Side-chain swaps in a nanobody designed against ribonuclease P protein component 4

The target is ribonuclease P protein component 4 from Candidatus Methanoliparales, possibly a single domain of it: MRREKILRRDMAKERIGILFKMAEKTFDESPKMSDHYIGIARKISMRYNVRFDKEQRRRICHRCYSFLVPGANCRVRIGGKHVTVSCLNCGGCMRYQYNTRRI

The starting nanobody, numbered sequentially like the target, is: QVQLQESGGGLVQAGDSLRLSCAASGRTSSIKRMGWFRQAPGKEREFVAASGRVNLYTDSVKGRFTISRNNAKNTVYLQMNSLKPEDTAVYYCVANVKGKKGFLAFADDVDYWGQGTQVTVSS

The predicted pose of the binder on its target:
């Protein structure tokens, strides 16, 4: 049984979640520190081979990896069947389709 | 748990205004963002507006709808001006909780849905 590998991956997921919360909490004081927390989360993700969940991925620029806060360093446009997030730091553009799950 | 109750829907003519209200009750201190989705007959639920650091709107309502929130009353409002027949839908109040990372722009960002209030705009 791979109990130790499962435990390390679960701990990595927890640490990534904490780092995203810290990035959110510190953004107004220091956007640079928010980006630093995301950098650490990315290193943990690569080391333990655990992916960010959908909500986490939508909060980072996929080009420059800035932590994204609408109204501060990104602009969000919602129209058609897409949500478009434009990073104001690097000009990167992320386009997401709606999740159409039934309730 | 959180309960959301909408009010203010009704039948109006094109060009009219309506103001929707949504009161939250229960564990309201856990709420991070509030907003509105709508569902027209035969269509999927779609994002309308979300309150936050900056308010977000779907393109088709920008300039006509205004979202606002009174945190002391745990209430979110949607002021709908210049209503069009295309705005006819059931309007759902939505909320997510602290710890959630989404902006309420996707249905999977939603933790709580209200029962909905009908808005009908006749031409």
């Amino acid at each position: 049984m791979r109990r130790e590998k499962i435990l390390r991956r679960d701990m990595a997921k927890e640490r990534i979640g904490i780092l995203f919360k810290m990035a959110e909490k510190t953004f107004d004081e220091s956007p640079k520190m928010s980006d630093h927390y995301i950098g650490i989360a990315r290193k943990i993700s690569m080391r333990y081979n655990v992916r960010f969940d959908k909500e986490q991925r939508r909060r980072i620029c996929h080009r420059c990896y800035s932590f994204l806060v609408p109204g501060a360093n990104c602009r969000v446009r919602i129209g058609g069947k897409h949500v478009t997030v434009s990073c104001l730091n690097c000009g990167g553009c992320m386009r997401y389709q709606y999740n159409t799950r039934r309730i | 748990q959180v309960q959301l109750q909408e009010s203010g829907g009704g039948l109006v003519q094109a060009g009219d205004s309506l103001r929707l209200s949504c009161a939250a009750s229960g564990r309201t201190s856990s709420i991070k963002r509030m907003g509105w989705f709508r569902q027209a007959p035969g269509k999927e639920r779609e994002f309308v507006a979300a309150s936050g650091r900056v308010n977000l709107y779907t393109d088709s309502v920008k300039g006509r709808f205004t979202i606002s929130r009174n945190n002391a009353k745990n209430t979110v409002y949607l002021q709908m001006n210049s209503l069009k027949p295309e705005d006819t839908a059931v309007y759902y109040c939505v909320a997510n909780v602290k710890g959630k990372k989404g902006f309420l722009a996707f249905a999977d960002d939603v933790d709580y849905w209200g029962q909905g209030t009908q808005v009908t705009v006749s031409s």

All structures and binding effects described here come from computation rather than measurement.

The first step changes the nanobody's D to P at position 59 in CDR2 and A to Y at position 105 in CDR3. Predicted affinity decreases sharply. In the starting design, D59 forms a salt bridge with the target's R77 and a backbone hydrogen bond with I78, both on a strand, while A105 rests against the target's V83. The variant cannot be placed reliably on the target, so its contacts are unknown. Proline lacks a backbone NH and tyrosine needs far more room than alanine, so either could be responsible. The starting design remains the current lead.

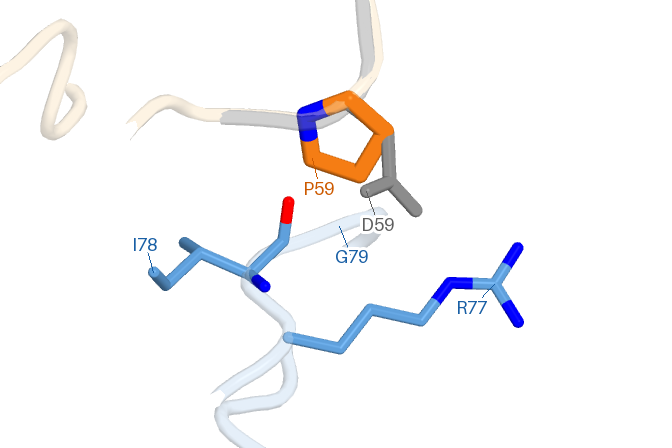
D to P at position 59 near the target's R77, I78 and G79, with the variant laid onto the earlier pose (old side chain gray, new one orange, target blue). Here and below, any dashes link polar atoms that lie close in one sampled model; the text goes by what most predictions agree on, which may be fewer bonds.

The next step swaps T to Q at position 58 in CDR2 and D to E at position 109 in CDR3, and comes out ahead in the prediction. Q58 still lies against the target's I78 but gives up threonine's hydrogen bond to that backbone. E109 keeps the salt bridge with the target's helical R58 and now touches its E55, despite their like charge. These small shifts do not clearly explain the gain. Both swaps enter the current lead.

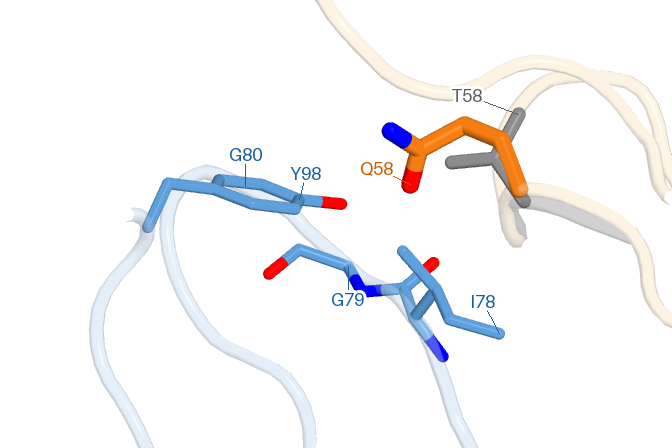
T to Q at position 58, with the target's I78, G79, G80 and Y98.

With D to W at position 59 and F to I at position 103 in CDR3, predicted affinity decreases. Tryptophan preserves the backbone bond to the target's I78 and reaches G80, but cannot pair with R77. The smaller I103 stays on the target's P70 and V76 while losing its R59. Either loss may matter, and neither swap is kept.

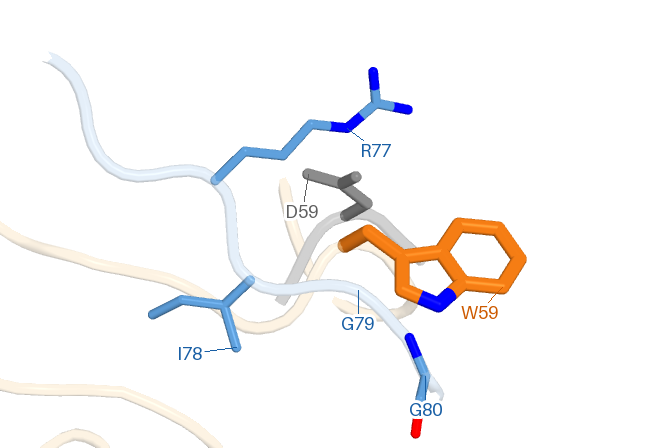
D to W at position 59, with the target's R77, I78, G79 and G80.

Swapping R to Q at position 53 in CDR2 and E to D at position 109 puts the design far behind in the prediction. The nanobody's R53 forms a salt bridge with D28 on a target helix and lies against V69, whereas the shorter, neutral glutamine hardly reaches either. D109 retains the bridge to the target's R58 but no longer rests on E55. The lost charge pair is a plausible cause, though the swaps are not separated. The current lead stands.

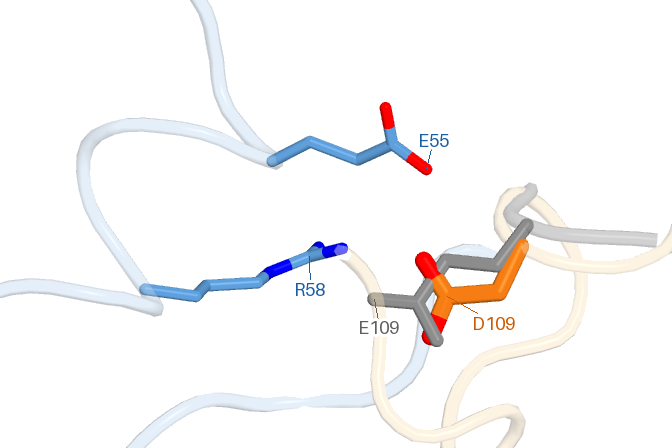
E to D at position 109, with the target's E55 and R58.

R to Y at position 53, together with A to H at position 107 in CDR3, lowers predicted affinity. Tyrosine covers the target's loop residues V69 and A72 but offers D28 no positive charge. Position 107 only grazes the target's N99, before and after. Both swaps are dropped, and the pattern suggests that added packing at 53 does not replace the salt bridge.

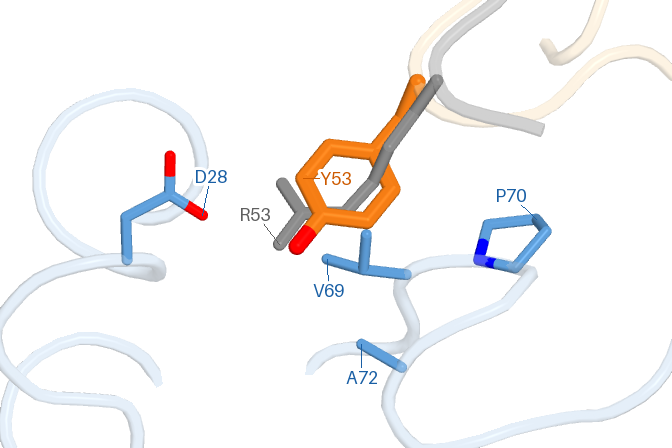
R to Y at position 53, with the target's D28, V69, P70 and A72.

The following step makes D to T at position 59 and D to N at position 108 in CDR3. The decrease in predicted affinity is large. T59 keeps the backbone bond to the target's I78 and touches R77 without a salt bridge, while N108 all but loses the target's R58, the aspartate's partner. Each swap removes an acid facing an arginine, so either could account for the result. The current lead is unchanged.

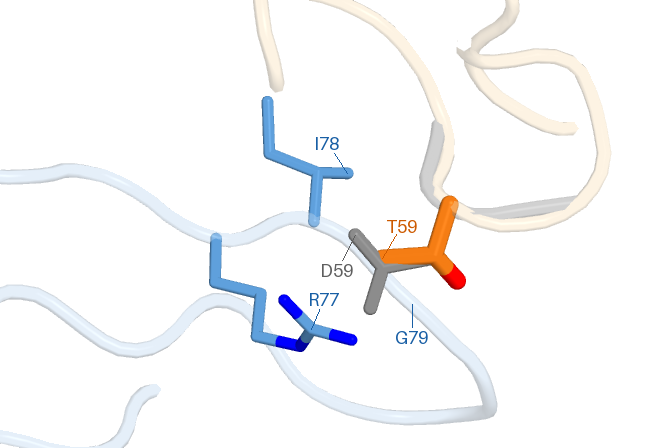
D to T at position 59, with the target's R77, I78 and G79.

F to V at position 103 and F to R at position 106, both in CDR3, come out far behind in the prediction and are discarded. In the current lead, F103 lies on the target's R59, P70 and V76, and F106 on its R58, V83 and Y96. No trustworthy pose emerges for the variant. Plausibly, valine covers too little surface, or arginine is ill suited to a largely hydrophobic patch bordered by another arginine.

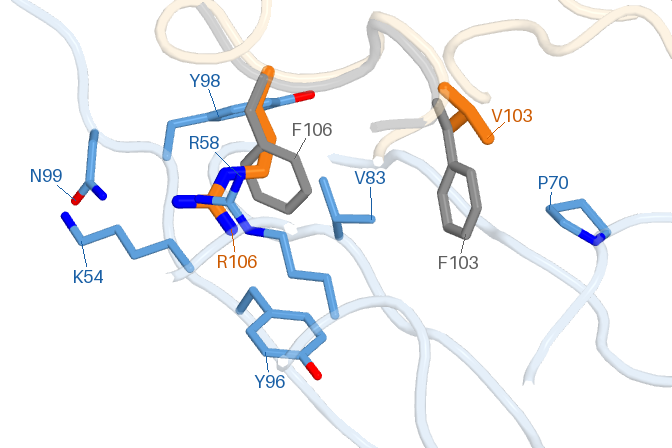
F to V at position 103 and F to R at position 106, laid onto the earlier pose near the target's K54, R58, P70, V83, Y96, Y98 and N99.

A single swap, N to D at position 96 in CDR3, leaves predicted affinity essentially unchanged. Neither residue makes lasting contact with the target, so the new charge presumably has no partner there. The current lead keeps N96.

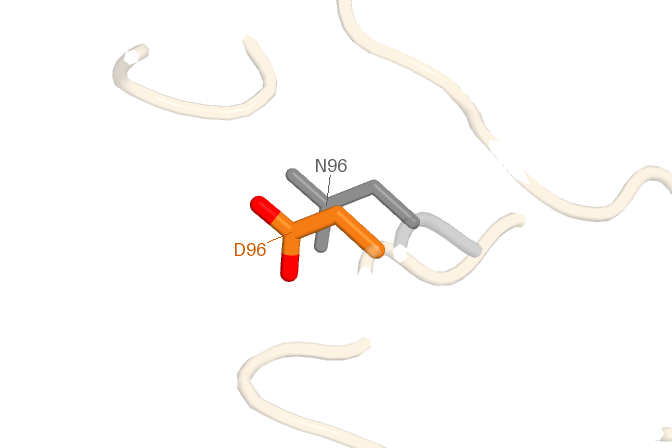
N to D at position 96, with no target residue close enough to draw.

When A to V at position 105 is made alone, predicted affinity increases. In the current lead the alanine merely brushes the target's Y98, whereas valine settles against I78 and V83 on the target's strands. Its extra methyl groups probably fill a small hydrophobic gap, outweighing the contacts that the nanobody's L56 and F103 lose with the target's V76. V105 is carried forward.

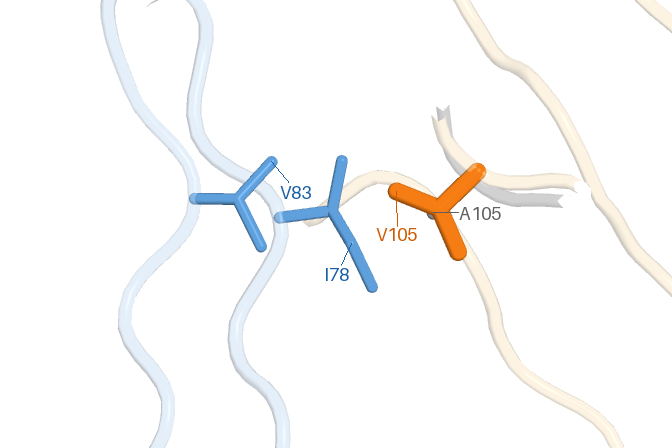
A to V at position 105, with the target's I78 and V83.

Y to F at position 57 in CDR2 and D to T at position 59 come out about level in the prediction, and the current lead stays. Either ring at 57 scarcely meets the target's I78. T59 again gives up the salt bridge with R77 and keeps the backbone bond. That bridge therefore looks dispensable, which suggests that the earlier large drop with T59 owed more to the loss of the nanobody's D108.

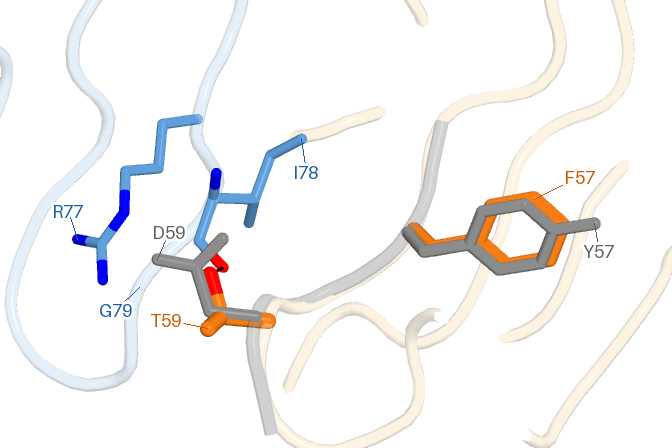
D to T at position 59 and Y to F at position 57, with the target's R77, I78 and G79.

After Q to D at position 58 and E to L at position 109, predicted affinity decreases steeply. The new D58 remains on the target's I78 and adds a hydrogen bond to Y98. L109 still touches the target's E55 but cannot form a salt bridge with its R58. That loss may be the cause, as may a charge placed beside the nonpolar I78. Neither swap is retained.

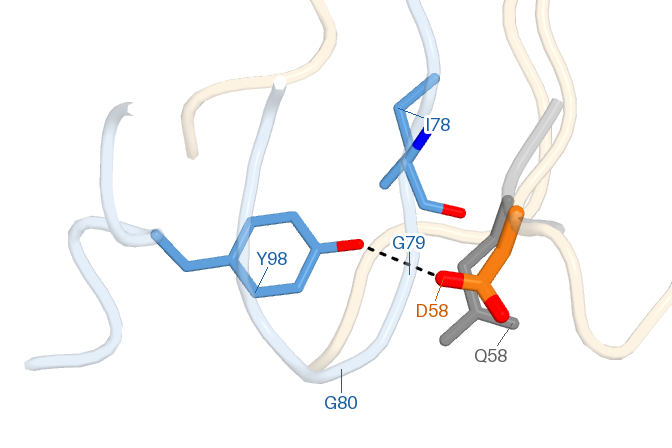
Q to D at position 58, with the target's I78, G79, G80 and Y98.

D to P at position 59, now on its own, falls far behind the current lead in the prediction and is set aside. Proline touches the target's I78 but loses the backbone hydrogen bond to it, the bridge to R77 and the contact with G79. Since threonine can do without the bridge, the likelier explanation lies in the main chain: proline has no NH to offer the target's strand and also restricts the backbone's shape.

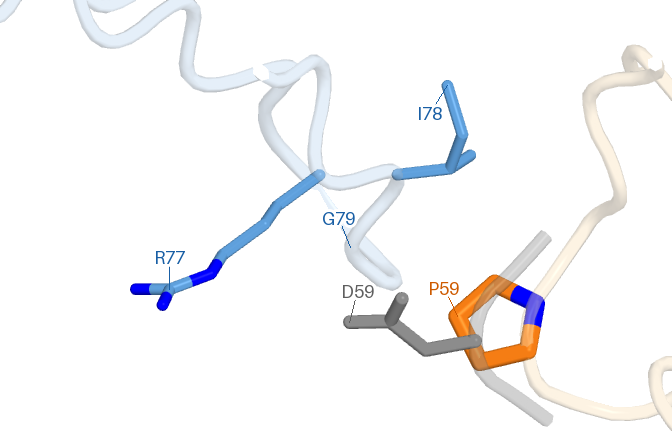
D to P at position 59, with the target's R77, I78 and G79.

The next step, K to F at position 101 in CDR3 with F to L at position 103, comes out ahead in the prediction. The lysine lies along the target's F20, E55 and Q56. Phenylalanine trades Q56 for K21 and E24 and keeps the backbone hydrogen bonds to E55 and R59. L103 holds the target's R59 and P70 as its predecessor did. Nearby, the nanobody's G102 gains a backbone bond to E55 and D108 a salt bridge with the target's K54, although K100 loses its bridge to E55. Broader packing against the helices may explain the gain, but the credit belongs to the pair, and both join the current lead.

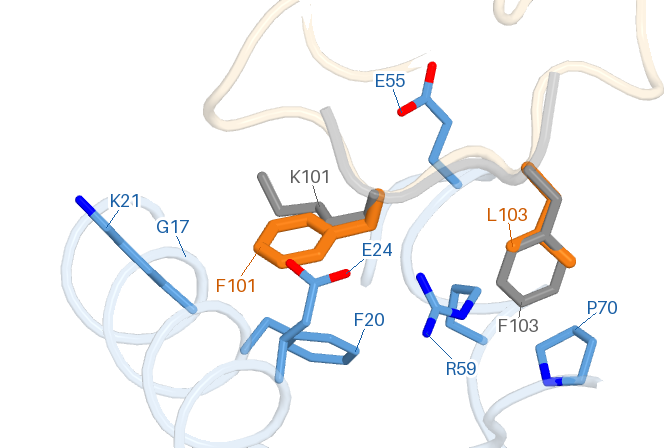
K to F at position 101 and F to L at position 103, with the target's G17, F20, K21, E24, E55, R59 and P70.

F to P at position 106 and D to N at position 108 bring a large decrease in predicted affinity. Of the target's R58, V83, Y96 and Y98, all touched by the phenylalanine, proline keeps only Y98. N108 loses the salt bridges to K54 and R58 and finds no steady partner. Hydrophobic cover and charge pairing vanish together, so their shares are unknown. The current lead is kept.

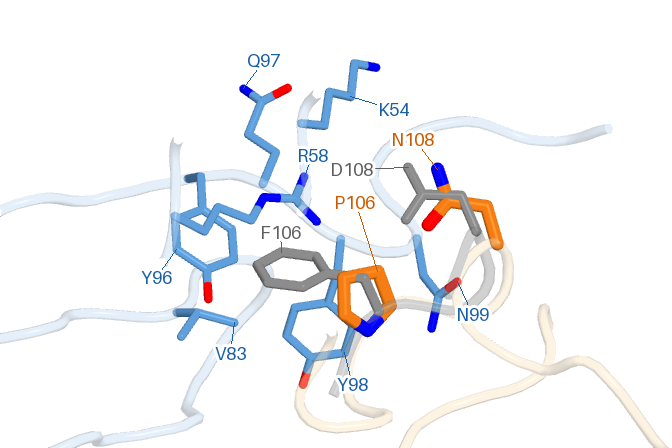
F to P at position 106 and D to N at position 108, with the target's K54, R58, V83, Y96, Q97, Y98 and N99.

Predicted affinity holds roughly steady with V to T at position 54 in CDR2 and F to L at position 106. Threonine exchanges valine's packing on the target's P70 for a hydrogen bond to its backbone and stays on G71. Leucine loses the target's Y96 but still covers R58, V83 and Y98, suggesting that a sizeable hydrophobic group serves here without being aromatic. The swaps are not adopted.

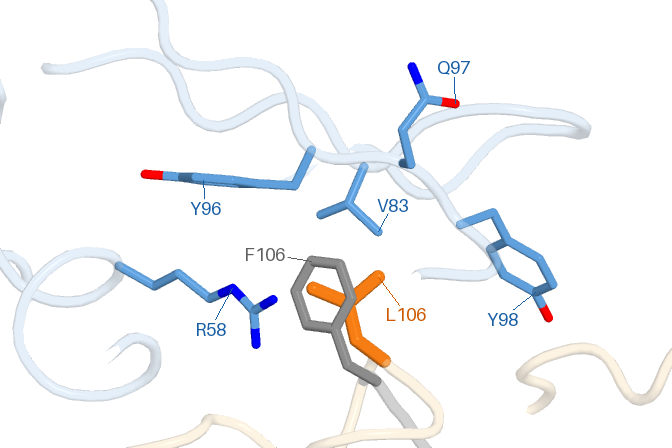
F to L at position 106, with the target's R58, V83, Y96, Q97 and Y98.

L to I at position 103 makes no appreciable difference to predicted affinity. Isoleucine keeps the target's P70 and exchanges R59 for V76, apparently an even trade. This hints that tryptophan at 59 was the costlier swap when it accompanied I103, though the surrounding residues have since changed. The current lead keeps L103.

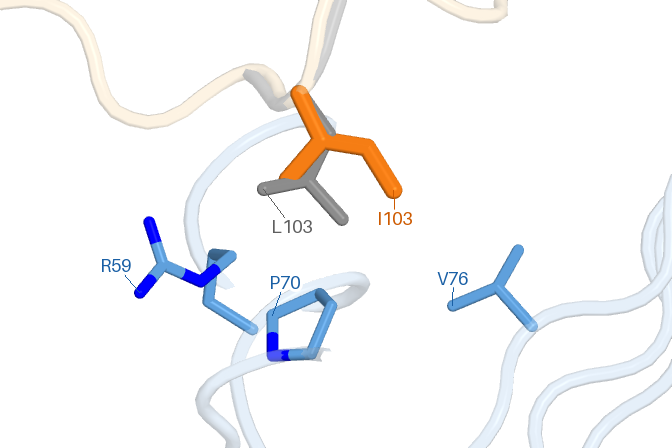
L to I at position 103, with the target's R59, P70 and V76.

The best design overall carries T to Q at position 58, K to F at position 101, F to L at position 103, A to V at position 105 and D to E at position 109. It comes out far ahead of the start in the prediction, with a confidently modelled interface.

Its sequence is: QVQLQESGGGLVQAGDSLRLSCAASGRTSSIKRMGWFRQAPGKEREFVAASGRVNLYQDSVKGRFTISRNNAKNTVYLQMNSLKPEDTAVYYCVANVKGKFGLLVFADEVDYWGQGTQVTVSS

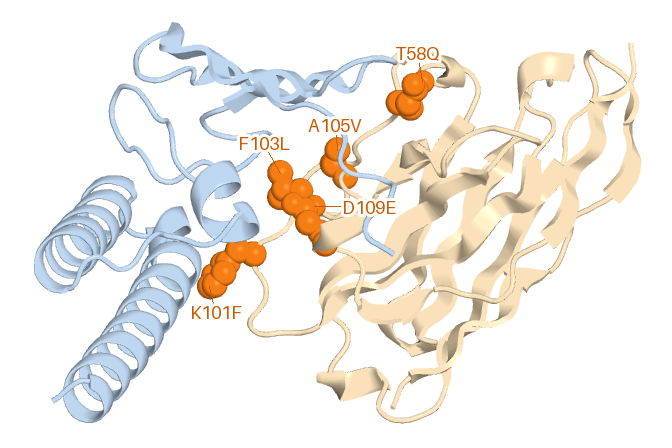
The final complex, with the target pale blue, the nanobody pale orange and the side chains that differ from the start as orange spheres.

Against this target, the predictions favor a hydrophobic CDR3 supported by charge pairs. Valine at 105 fits against the target's I78 and V83, the only gain traced to a single swap. Phenylalanine at 101 suits the helical surface around the target's F20, leucine or isoleucine at 103 suits its P70, and phenylalanine or leucine at 106 suits its V83 and Y98. The predictions also favor acids at 108 and 109 facing the target's K54 and R58, and arginine at 53 facing its D28, although these were only changed alongside other swaps. Position 59 appears to need its backbone bond to the target's I78 more than its charge. The choices to avoid are proline at 59 and, on the evidence of paired swaps, proline or arginine at 106 and neutral residues at 53, 108 or 109.